# Reshaping an antibody against an HPr family protein

The target is an HPr family phosphocarrier protein from Dorea: MIKMNVKFETPEQLVEFSRMCQKVEADTLIEDTAHKLIIDGKSVMGMMTVTLNQKMIFVVDVSDAEEVVHTFEKFRTEEAVQKQNLG

The starting antibody Fv, with its heavy and light chains each numbered sequentially, is: VH: EVQLVQSGAEVKKPGASVKVSCKASGYTFTDYVMHWVRQAPGQGLEWIGGIIPINGRTYYRRKFQGRVTMTADTSTSTVYMELSSLRSEDTAVYYCARQLTKVTDSGLGLAYWGQGTLVTVSS VL: DVQVTQSPSSLSASVGDRVTITCRSSQSLSDSYGPYFLSWYLHKPGKAPQLLIYDTSKRASGVPDRFSGSGSGTDFTLTISSLQPEDFATYYCLQLNPLTSTFGQGTKVEIK

Backbone model:
Amino acid sequence: MIKMNVKFETPEQLVEFSRMCQKVEADTLIEDTAHKLIIDGKSVMGMMTVTLNQKMIFVVDVSDAEEVVHTFEKFRTEEAVQKQNLG
Amino acid sequence: EVQLVQSGAEVKKPGASVKVSCKASGYTFTDYVMHWVRQAPGQGLEWIGGIIPINGRTYYRRKFQGRVTMTADTSTSTVYMELSSLRSEDTAVYYCARQLTKVTDSGLGLAYWGQGTLVTVSS
Amino acid sequence: DVQVTQSPSSLSASVGDRVTITCRSSQSLSDSYGPYFLSWYLHKPGKAPQLLIYDTSKRASGVPDRFSGSGSGTDFTLTISSLQPEDFATYYCLQLNPLTSTFGQGTKVEIK
């Protein structure tokens, strides 16, 4: 399972992000820690509820981390990506 | 069963405003986006915008930005669309339409439609 | 702005005919599974529109098997494999995107 910090500056980025999530077979989630919400990245209308210009946590349940991190790099904030053990 | 019941026909003069209501029943109102679509006489369908009732967020076609306001009243399960600065070309049948899937789900389409509200703008 | 253009604007057909209607968007993404949430509607005078196809190719509940949708990129089609008397109507495609949603101009299917 991979977590990376992301931020969205425009509604267009929310739509683009959701389209990219729909190409990933694994679950793709956005965690809004400020509002304690979990949003399905594949839901374009769910993504439209995301607060702009606020750090969110992108969570992907996949073993092939490097490809996912590279694909979604354009949304990444400057903070380091963390890989979490689901233990 | 899902039902969308709209307010009755309206006759307005140019420059006035109109507010059309759409009362929803048969489902969890806040789970689904409500869209508005119109059809002017002799014309095709035209999407106006939509509202997400859970947080009131709206998105409007650019053509209507500044003239349209959509609101939702969760206590009555009713969505409103207000169009201001009316012109004769705003004469149309106005429909509310519920999105097929929940706001949290993928899969989009306008599955359930109100009966339509005729708004006539004449001088 | 995304424009969608239907072809043809009208057609005449007989019961049992295979009918194909196309919808073309003015903007294309670079891949075949693009961002467009394209749906198809049937509309008869005095009635609300009826959803036929959503997400390019999925039939809505209760829609007969004779209706199918396909497409990618900028080009999308609705096919009616064997036209029935109740299918004479105007058909619309909708590119549904929360920021730029647009209907096609419509295709009127008339009895020959």

All structures and binding effects described here are computed, and none has been measured.

## 1. Heavy Val103 and Ser106

Is binding preserved when heavy Val103 changes to His and heavy Ser106 to Glu? No, predicted binding is reduced. CDR-H3 trades a small hydrophobic side chain for a polar ring and gains a negative charge. Neither version has a reliable placement on the target, so contacts cannot explain the loss. The starting antibody remains the incumbent, the best design so far.

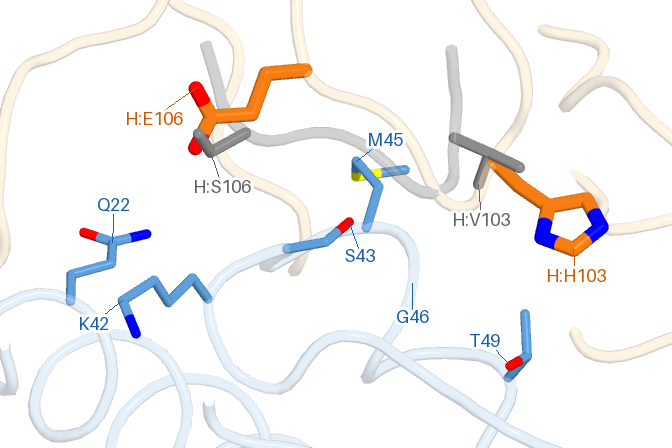
Heavy Val103 to His and Ser106 to Glu, with old side chains gray, new ones orange, and target residues including Lys42, Ser43 and Met45 blue. The close-ups each come from a single predicted structure, whose polar contacts are dashed; a bond that most other predictions lack is treated as absent in the text.

## 2. Light Leu29 and Asp31

Does changing light Leu29 to Ile and light Asp31 to Asn improve binding, or is it a liability? It is a predicted liability. These CDR-L1 changes move a side-chain branch and remove a charge, but the binding mode stays too uncertain to suggest a cause.

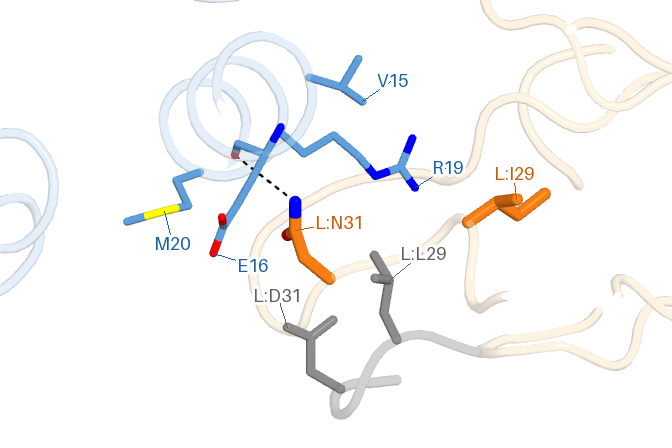
Light Leu29 to Ile and Asp31 to Asn near target Val15, Glu16 and Arg19, with the old binder laid onto the new pose.

## 3. Heavy Ser106 and light Tyr33

Might changing heavy Ser106 to Trp and light Tyr33 to Glu make this a weaker binder? Yes, it is predicted to be weaker. CDR-H3 gains a bulky ring while CDR-L1 exchanges one for an acid. There are again no trustworthy contacts to interpret.

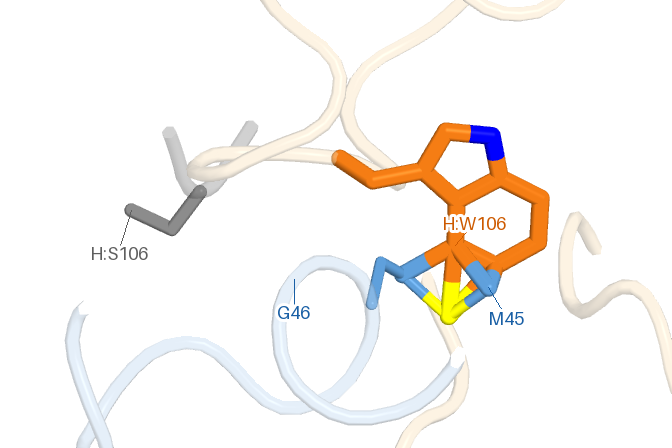
Heavy Ser106 to Trp near target Met45 and Gly46, with the old binder laid onto the new pose.

## 4. Heavy Val103 and light Pro35

Does binding hold up with heavy Val103 to Asp and light Pro35 to Leu? No, computed binding falls. Aspartate is costly to bury, and losing proline may loosen CDR-L1, but without a settled pose these are only guesses.

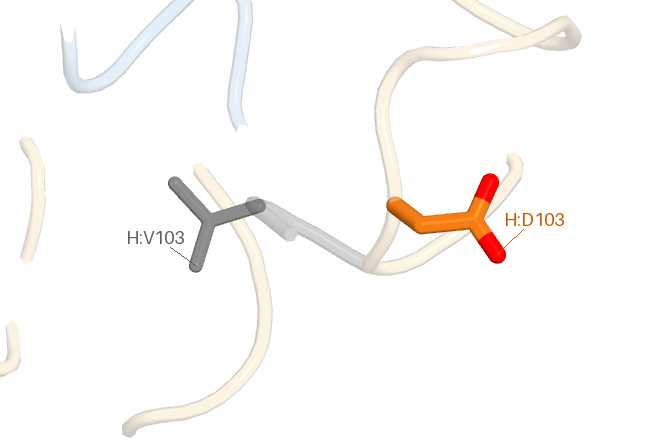
Heavy Val103 to Asp, with the old binder laid onto the new pose and no target residue close enough to draw.

## 5. Heavy Asp105 and light Tyr36

Do heavy Asp105 to Lys and light Tyr36 to Phe improve binding, or are they a liability? They improve predicted binding, and both pass into the new incumbent.

The antibody now takes a definite position, with the backbone of heavy Lys105 hydrogen bonding to Ser43 in a target loop. Target Asp40 is nearby, so reversing the charge may relieve repulsion. Light Phe36, having shed a hydroxyl, makes no consistent contact. Because the changes arrive together, neither can take sole credit.

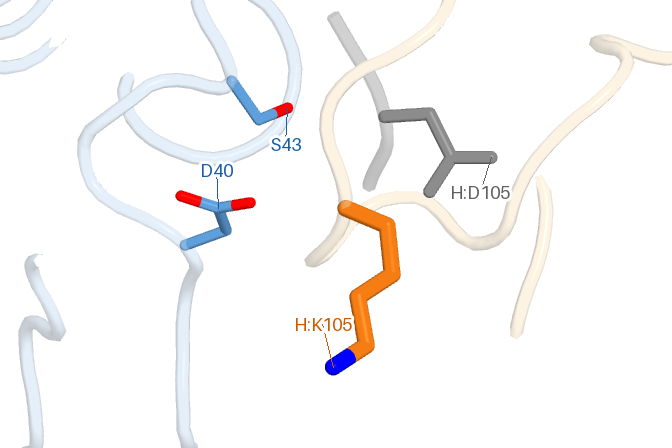
Heavy Asp105 to Lys beside target Asp40 and Ser43.

## 6. Heavy Ser106 and light Pro35

Would heavy Ser106 to Glu and light Pro35 to Tyr weaken the binder? Yes, it is modelled as weaker than the incumbent.

Heavy Ser106 only grazes target Asp40, Lys42 and Ser43, while light Pro35 rests against target Gln22. With the changes, the pose becomes uncertain. An acid near target Asp40 may be unwelcome, or the large tyrosine may disturb a loop shape that proline supports.

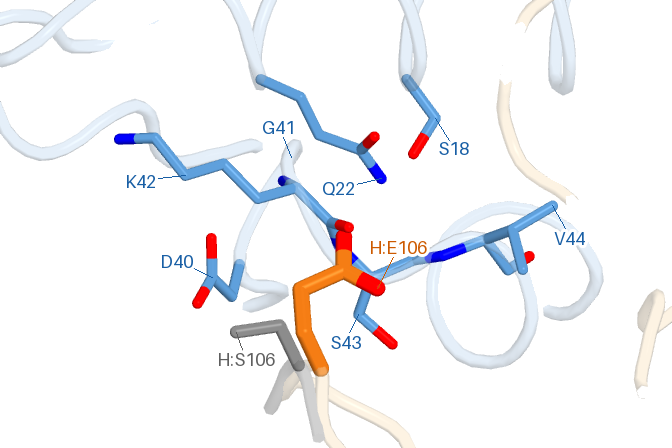
Heavy Ser106 to Glu near target Asp40, Lys42 and Ser43, with the variant laid onto the earlier pose.

## 7. Heavy Ser106, light Phe37 and light Thr56

Is binding preserved with heavy Ser106 to Lys, light Phe37 to Asp and light Thr56 to Val? It is preserved and improved in the prediction, and this design becomes the incumbent.

Heavy Lys106 packs against target Lys42, which serine merely brushes. Both are positive, so the contact probably uses their hydrocarbon stems. Light Asp37 gives up the phenylalanine's packing on target Val44, and light position 56 in CDR-L2 has no lasting contact either way.

Elsewhere, the backbones of light Leu29 and Ser32 gain hydrogen bonds to target Arg19, and light Phe36 reaches target Val15, although heavy Arg57 stops packing on target Met48. A better seating of CDR-L1 on the target helix may outweigh the losses.

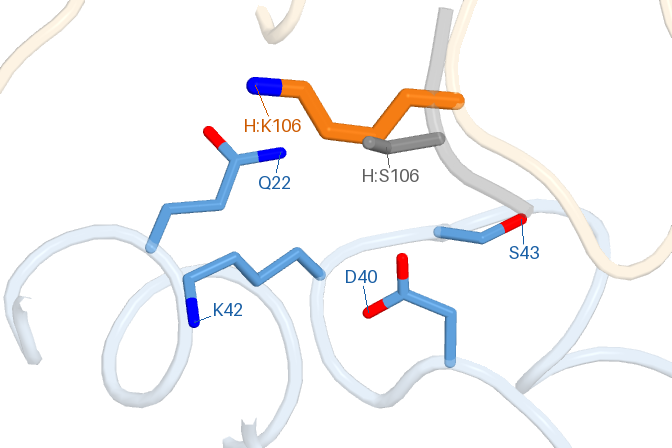
Heavy Ser106 to Lys among target Gln22, Asp40, Lys42 and Ser43.

## 8. Heavy Arg57 and Lys105

Are heavy Arg57 to Phe and heavy Lys105 to Tyr an improvement or a liability? They are a large predicted liability.

In the incumbent, heavy Arg57 of CDR-H2 hydrogen bonds to the backbone of target Met48 and Val50, and the heavy Lys105 backbone bonds to target Ser43. The new design has no dependable pose. Phenylalanine cannot replace arginine's bonds, and tyrosine removes a positive charge near target Asp40. Either could contribute.

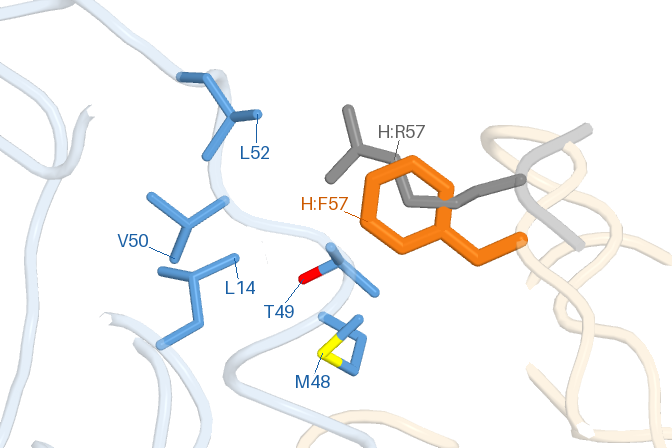
Heavy Arg57 to Phe near target Met48, Thr49 and Val50.

## 9. Heavy Ile52, heavy Tyr59 and light Gly34

Might heavy Ile52 to Val, heavy Tyr59 to Met and light Gly34 to Glu make a weaker binder? Yes, a far weaker one is predicted.

Heavy Ile52 lies against target Met45, Met48 and Thr49, heavy Tyr59 also covers Met45, and the light Gly34 backbone bonds to target Arg19. After the changes, the antibody cannot be placed reliably. The smaller CDR-H2 side chains may cover the methionines poorly, and CDR-L1 may need glycine's compactness or flexibility.

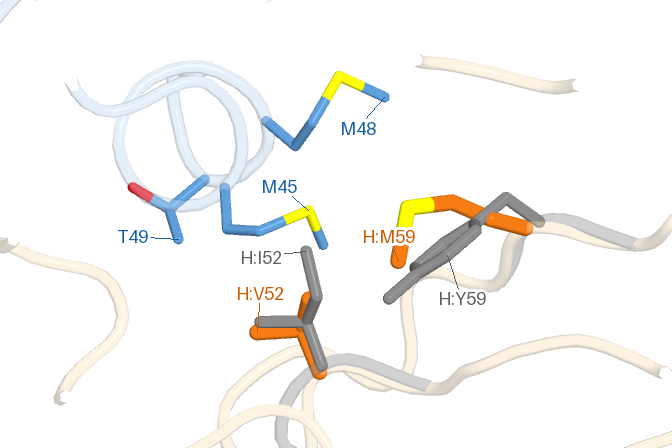
Heavy Ile52 to Val and Tyr59 to Met near target Met45, Met48 and Thr49, with the variant laid onto the earlier pose.

## 10. Heavy Arg57 and Tyr59

Is binding preserved with heavy Arg57 to Tyr and heavy Tyr59 to Phe? Predicted binding is preserved and greatly improved, so both changes join the incumbent.

Heavy Tyr57 packs on target Met48 in place of arginine's hydrogen bonds, and heavy Phe59 keeps the contact with target Met45. Aromatic rings pair well with methionine's flexible, sulfur-containing side chain, so a less polar CDR-H2 plausibly suits this patch.

Heavy Asn55 shifts its hydrogen bond from the backbone of target Thr49 to that of Met48. Heavy Thr104 gains packing on target Ile39 and a backbone-to-backbone bond with Asp40. In exchange, heavy Ile52 leaves target Met48 and light Leu29 loses its bond to target Arg19.

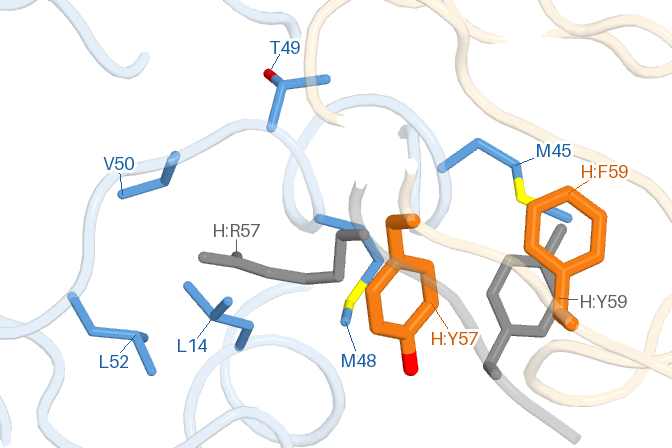
Heavy Arg57 to Tyr and Tyr59 to Phe near target Met45, Met48, Thr49 and Val50.

## 11. Heavy Val103, Thr104 and Lys106

Do the heavy changes Val103 to Thr, Thr104 to Asn and Lys106 to Glu help binding or harm it? They harm computed binding severely.

Heavy Val103 packs on target Met45 and Thr49 while its backbone bonds to Ser43 and Gly46. Threonine, similar in shape but polar, only skims these residues. Heavy Asn104 loses the hold on target Ile39 and Asp40, and heavy Glu106 loses lysine's packing on target Gln22 and Lys42.

Heavy Ile52 regains target Met48, but light Gly34 and Phe36 lose contacts with the target helix. This suggests that CDR-H3 also helps to seat the light chain.

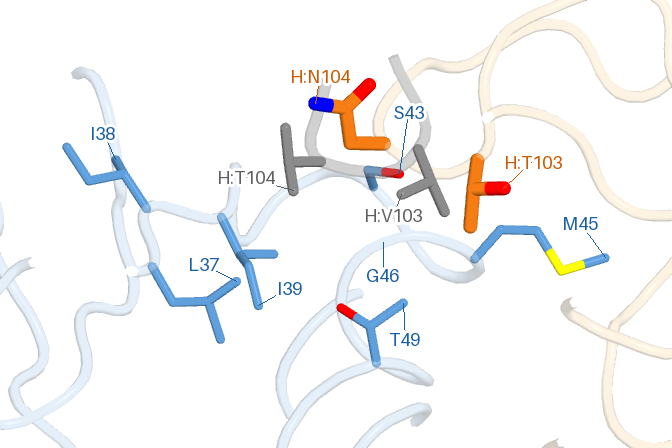
Heavy Val103 to Thr and Thr104 to Asn near target Ile39, Ser43, Met45, Gly46 and Thr49.

## 12. Light Phe36 and Leu96

Would light Phe36 to Leu and light Leu96 to Met leave a weaker binder? Yes, it is expected to be much weaker.

Light Phe36 spreads across target Val15, Ser18, Arg19, Gln22 and Val44, and its backbone bonds to Gln22. Light Leu96 in CDR-L3 meets target Met45. Neither replacement keeps a stable contact, and heavy Ile52, light Tyr33 and light Pro98 also lose packing. Both new residues are hydrophobic, so shape appears to matter as well.

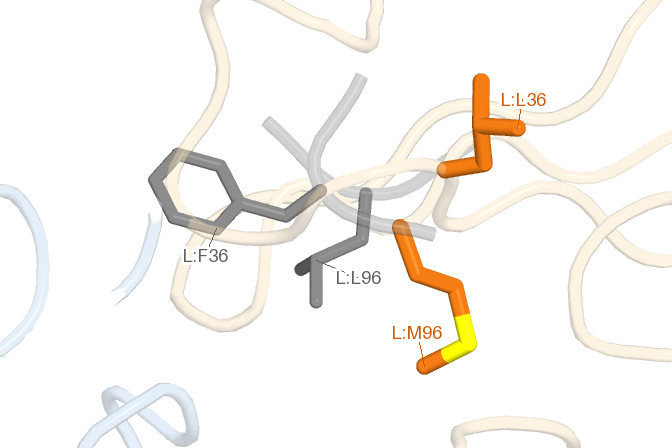
Light Phe36 to Leu and Leu96 to Met, with the old binder laid onto the new pose and no target residue close enough to draw.

## 13. Heavy Tyr57, heavy Thr104 and light Phe36

Is binding maintained with heavy Tyr57 to Arg, heavy Thr104 to Ser and light Phe36 to Tyr? No, predicted binding drops sharply.

Heavy Arg57 still packs on target Met48 and bonds to the Val50 backbone. Heavy Ser104, lacking threonine's methyl, trades target Ile39 and Asp40 for a backbone bond to Ser43. Light Tyr36 hydrogen bonds to the target Val15 backbone but loses Ser18 and Gln22. CDR-L3 packing is reshuffled, while heavy Ile52 and light Leu29 recover earlier contacts. The new hydrogen bonds apparently cannot make up for the altered fit.

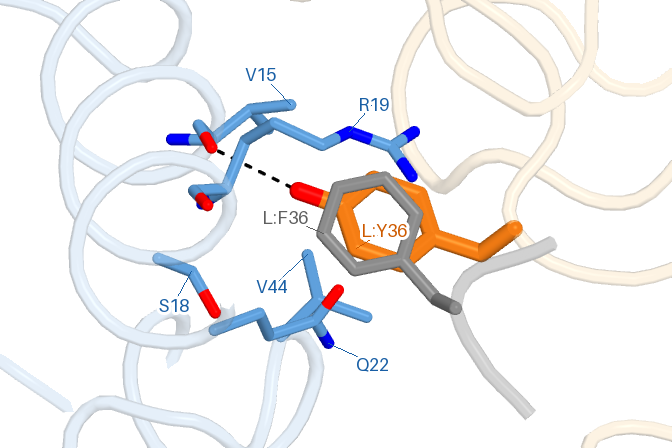
Light Phe36 to Tyr among target Val15, Ser18, Arg19, Gln22 and Val44.

## 14. Heavy Tyr57 and Phe59

Do heavy Tyr57 to Asp and heavy Phe59 to Trp improve binding, or are they a liability? They are a modelled liability.

Heavy Asp57 hardly reaches target Met48, where tyrosine packs. Heavy Trp59 extends from target Met45 to Met48, and light Leu96 gains target Val44. The cost of a charge beside a hydrophobic patch may exceed these gains, though tryptophan's bulk could also be responsible.

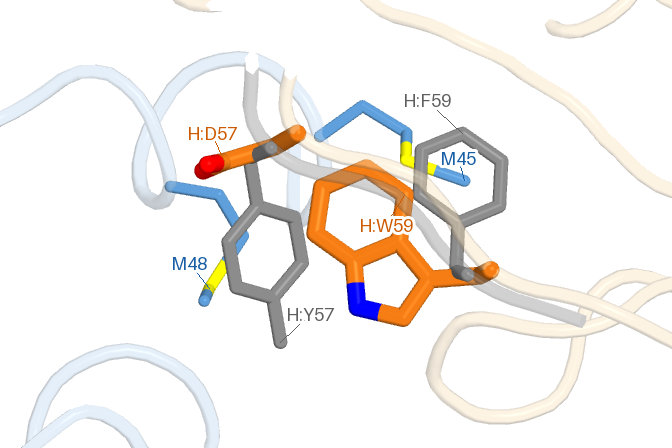
Heavy Tyr57 to Asp and Phe59 to Trp beside target Met45 and Met48.

## 15. Light Tyr33, Pro98 and Leu99

Might the light changes Tyr33 to Arg, Pro98 to Val and Leu99 to Arg weaken the binder? Yes, by a wide margin in the prediction.

Light Tyr33 lies along target Arg19 and Lys23, where another arginine would likely be repelled. Light Pro98 touches target Val15, and light Leu99 nestles among target Val15, Val44 and Met48, an unpromising place for a charge. The changed antibody finds no convincing pose, so these explanations rest on the incumbent's contacts.

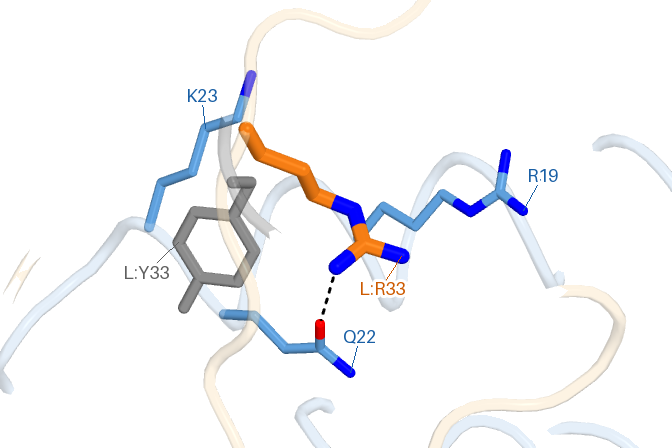
Light Tyr33 to Arg near target Arg19, Gln22 and Lys23.

## 16. Heavy Phe59, light Asp31 and light Gly34

Is binding preserved with heavy Phe59 to Gly, light Asp31 to Asn and light Gly34 to Tyr? No, computed binding is greatly reduced.

Glycine removes the ring covering target Met45. Neutral asparagine cannot keep the salt bridge between light Asp31 and target Arg19, and tyrosine may crowd the spot where the light Gly34 backbone bonds to that arginine. The resulting pose is uncertain, and the effects cannot be separated.

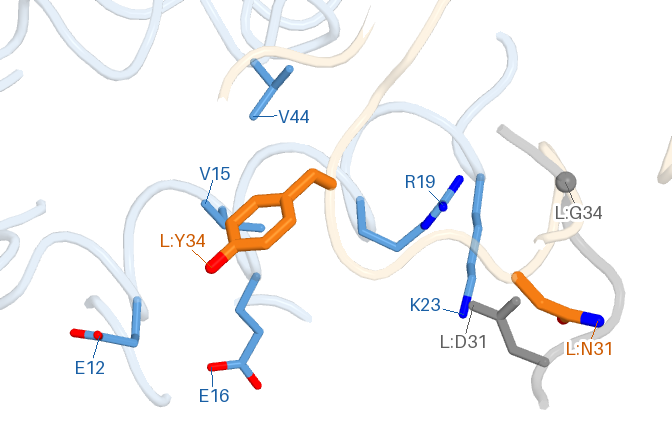
Light Asp31 to Asn and Gly34 to Tyr near target Glu16, Arg19 and Lys23, with the variant laid onto the earlier pose.

## What the target wants

The best overall is design 10, which carries forward the changes of designs 5 and 7 and is predicted to bind far better than the start, with a confidently modelled interface.

Its sequence is: VH: EVQLVQSGAEVKKPGASVKVSCKASGYTFTDYVMHWVRQAPGQGLEWIGGIIPINGYTFYRRKFQGRVTMTADTSTSTVYMELSSLRSEDTAVYYCARQLTKVTKKGLGLAYWGQGTLVTVSS VL: DVQVTQSPSSLSASVGDRVTITCRSSQSLSDSYGPFDLSWYLHKPGKAPQLLIYDVSKRASGVPDRFSGSGSGTDFTLTISSLQPEDFATYYCLQLNPLTSTFGQGTKVEIK

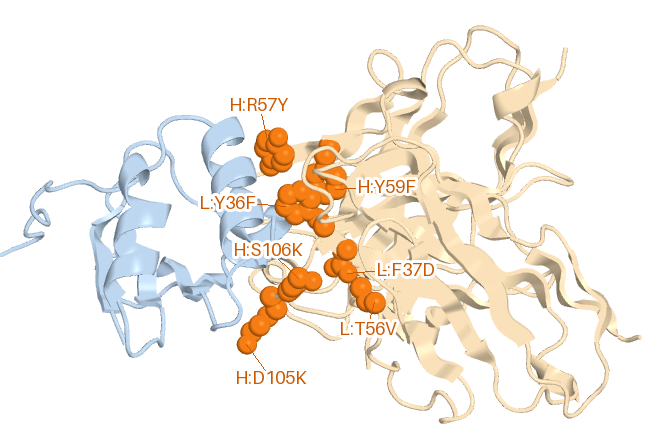
The whole final complex, with the target pale blue, the binder pale orange and side chains that differ from the start as orange spheres.

Every design alters several residues, so preferences at single positions are inferences. Over target Met45, Met48 and Thr49, the predictions favor aromatic and hydrophobic side chains: heavy Tyr57 and Phe59, supported by heavy Ile52, heavy Val103 and light Leu96, with heavy Asn55 bonding to the target backbone. Light Pro98 and Leu99 extend this nonpolar cover toward target Val15 and Val44.

Along target Ile39 to Gly46, they favor backbone hydrogen bonds from CDR-H3, with branched Val103 and Thr104 followed by lysines at heavy 105 and 106. Against the helix bearing target Arg19, they favor a plain phenyl ring at light 36, an acid at light 31, tyrosine at light 33 and glycine at light 34.

The predictions disfavor designs that put acids in this stretch of CDR-H3, bring charges to the methionine patch, or set arginine against target Arg19 and Lys23. They also caution against seemingly mild swaps at heavy 103, heavy 104 and light 36, where close fit appears to matter.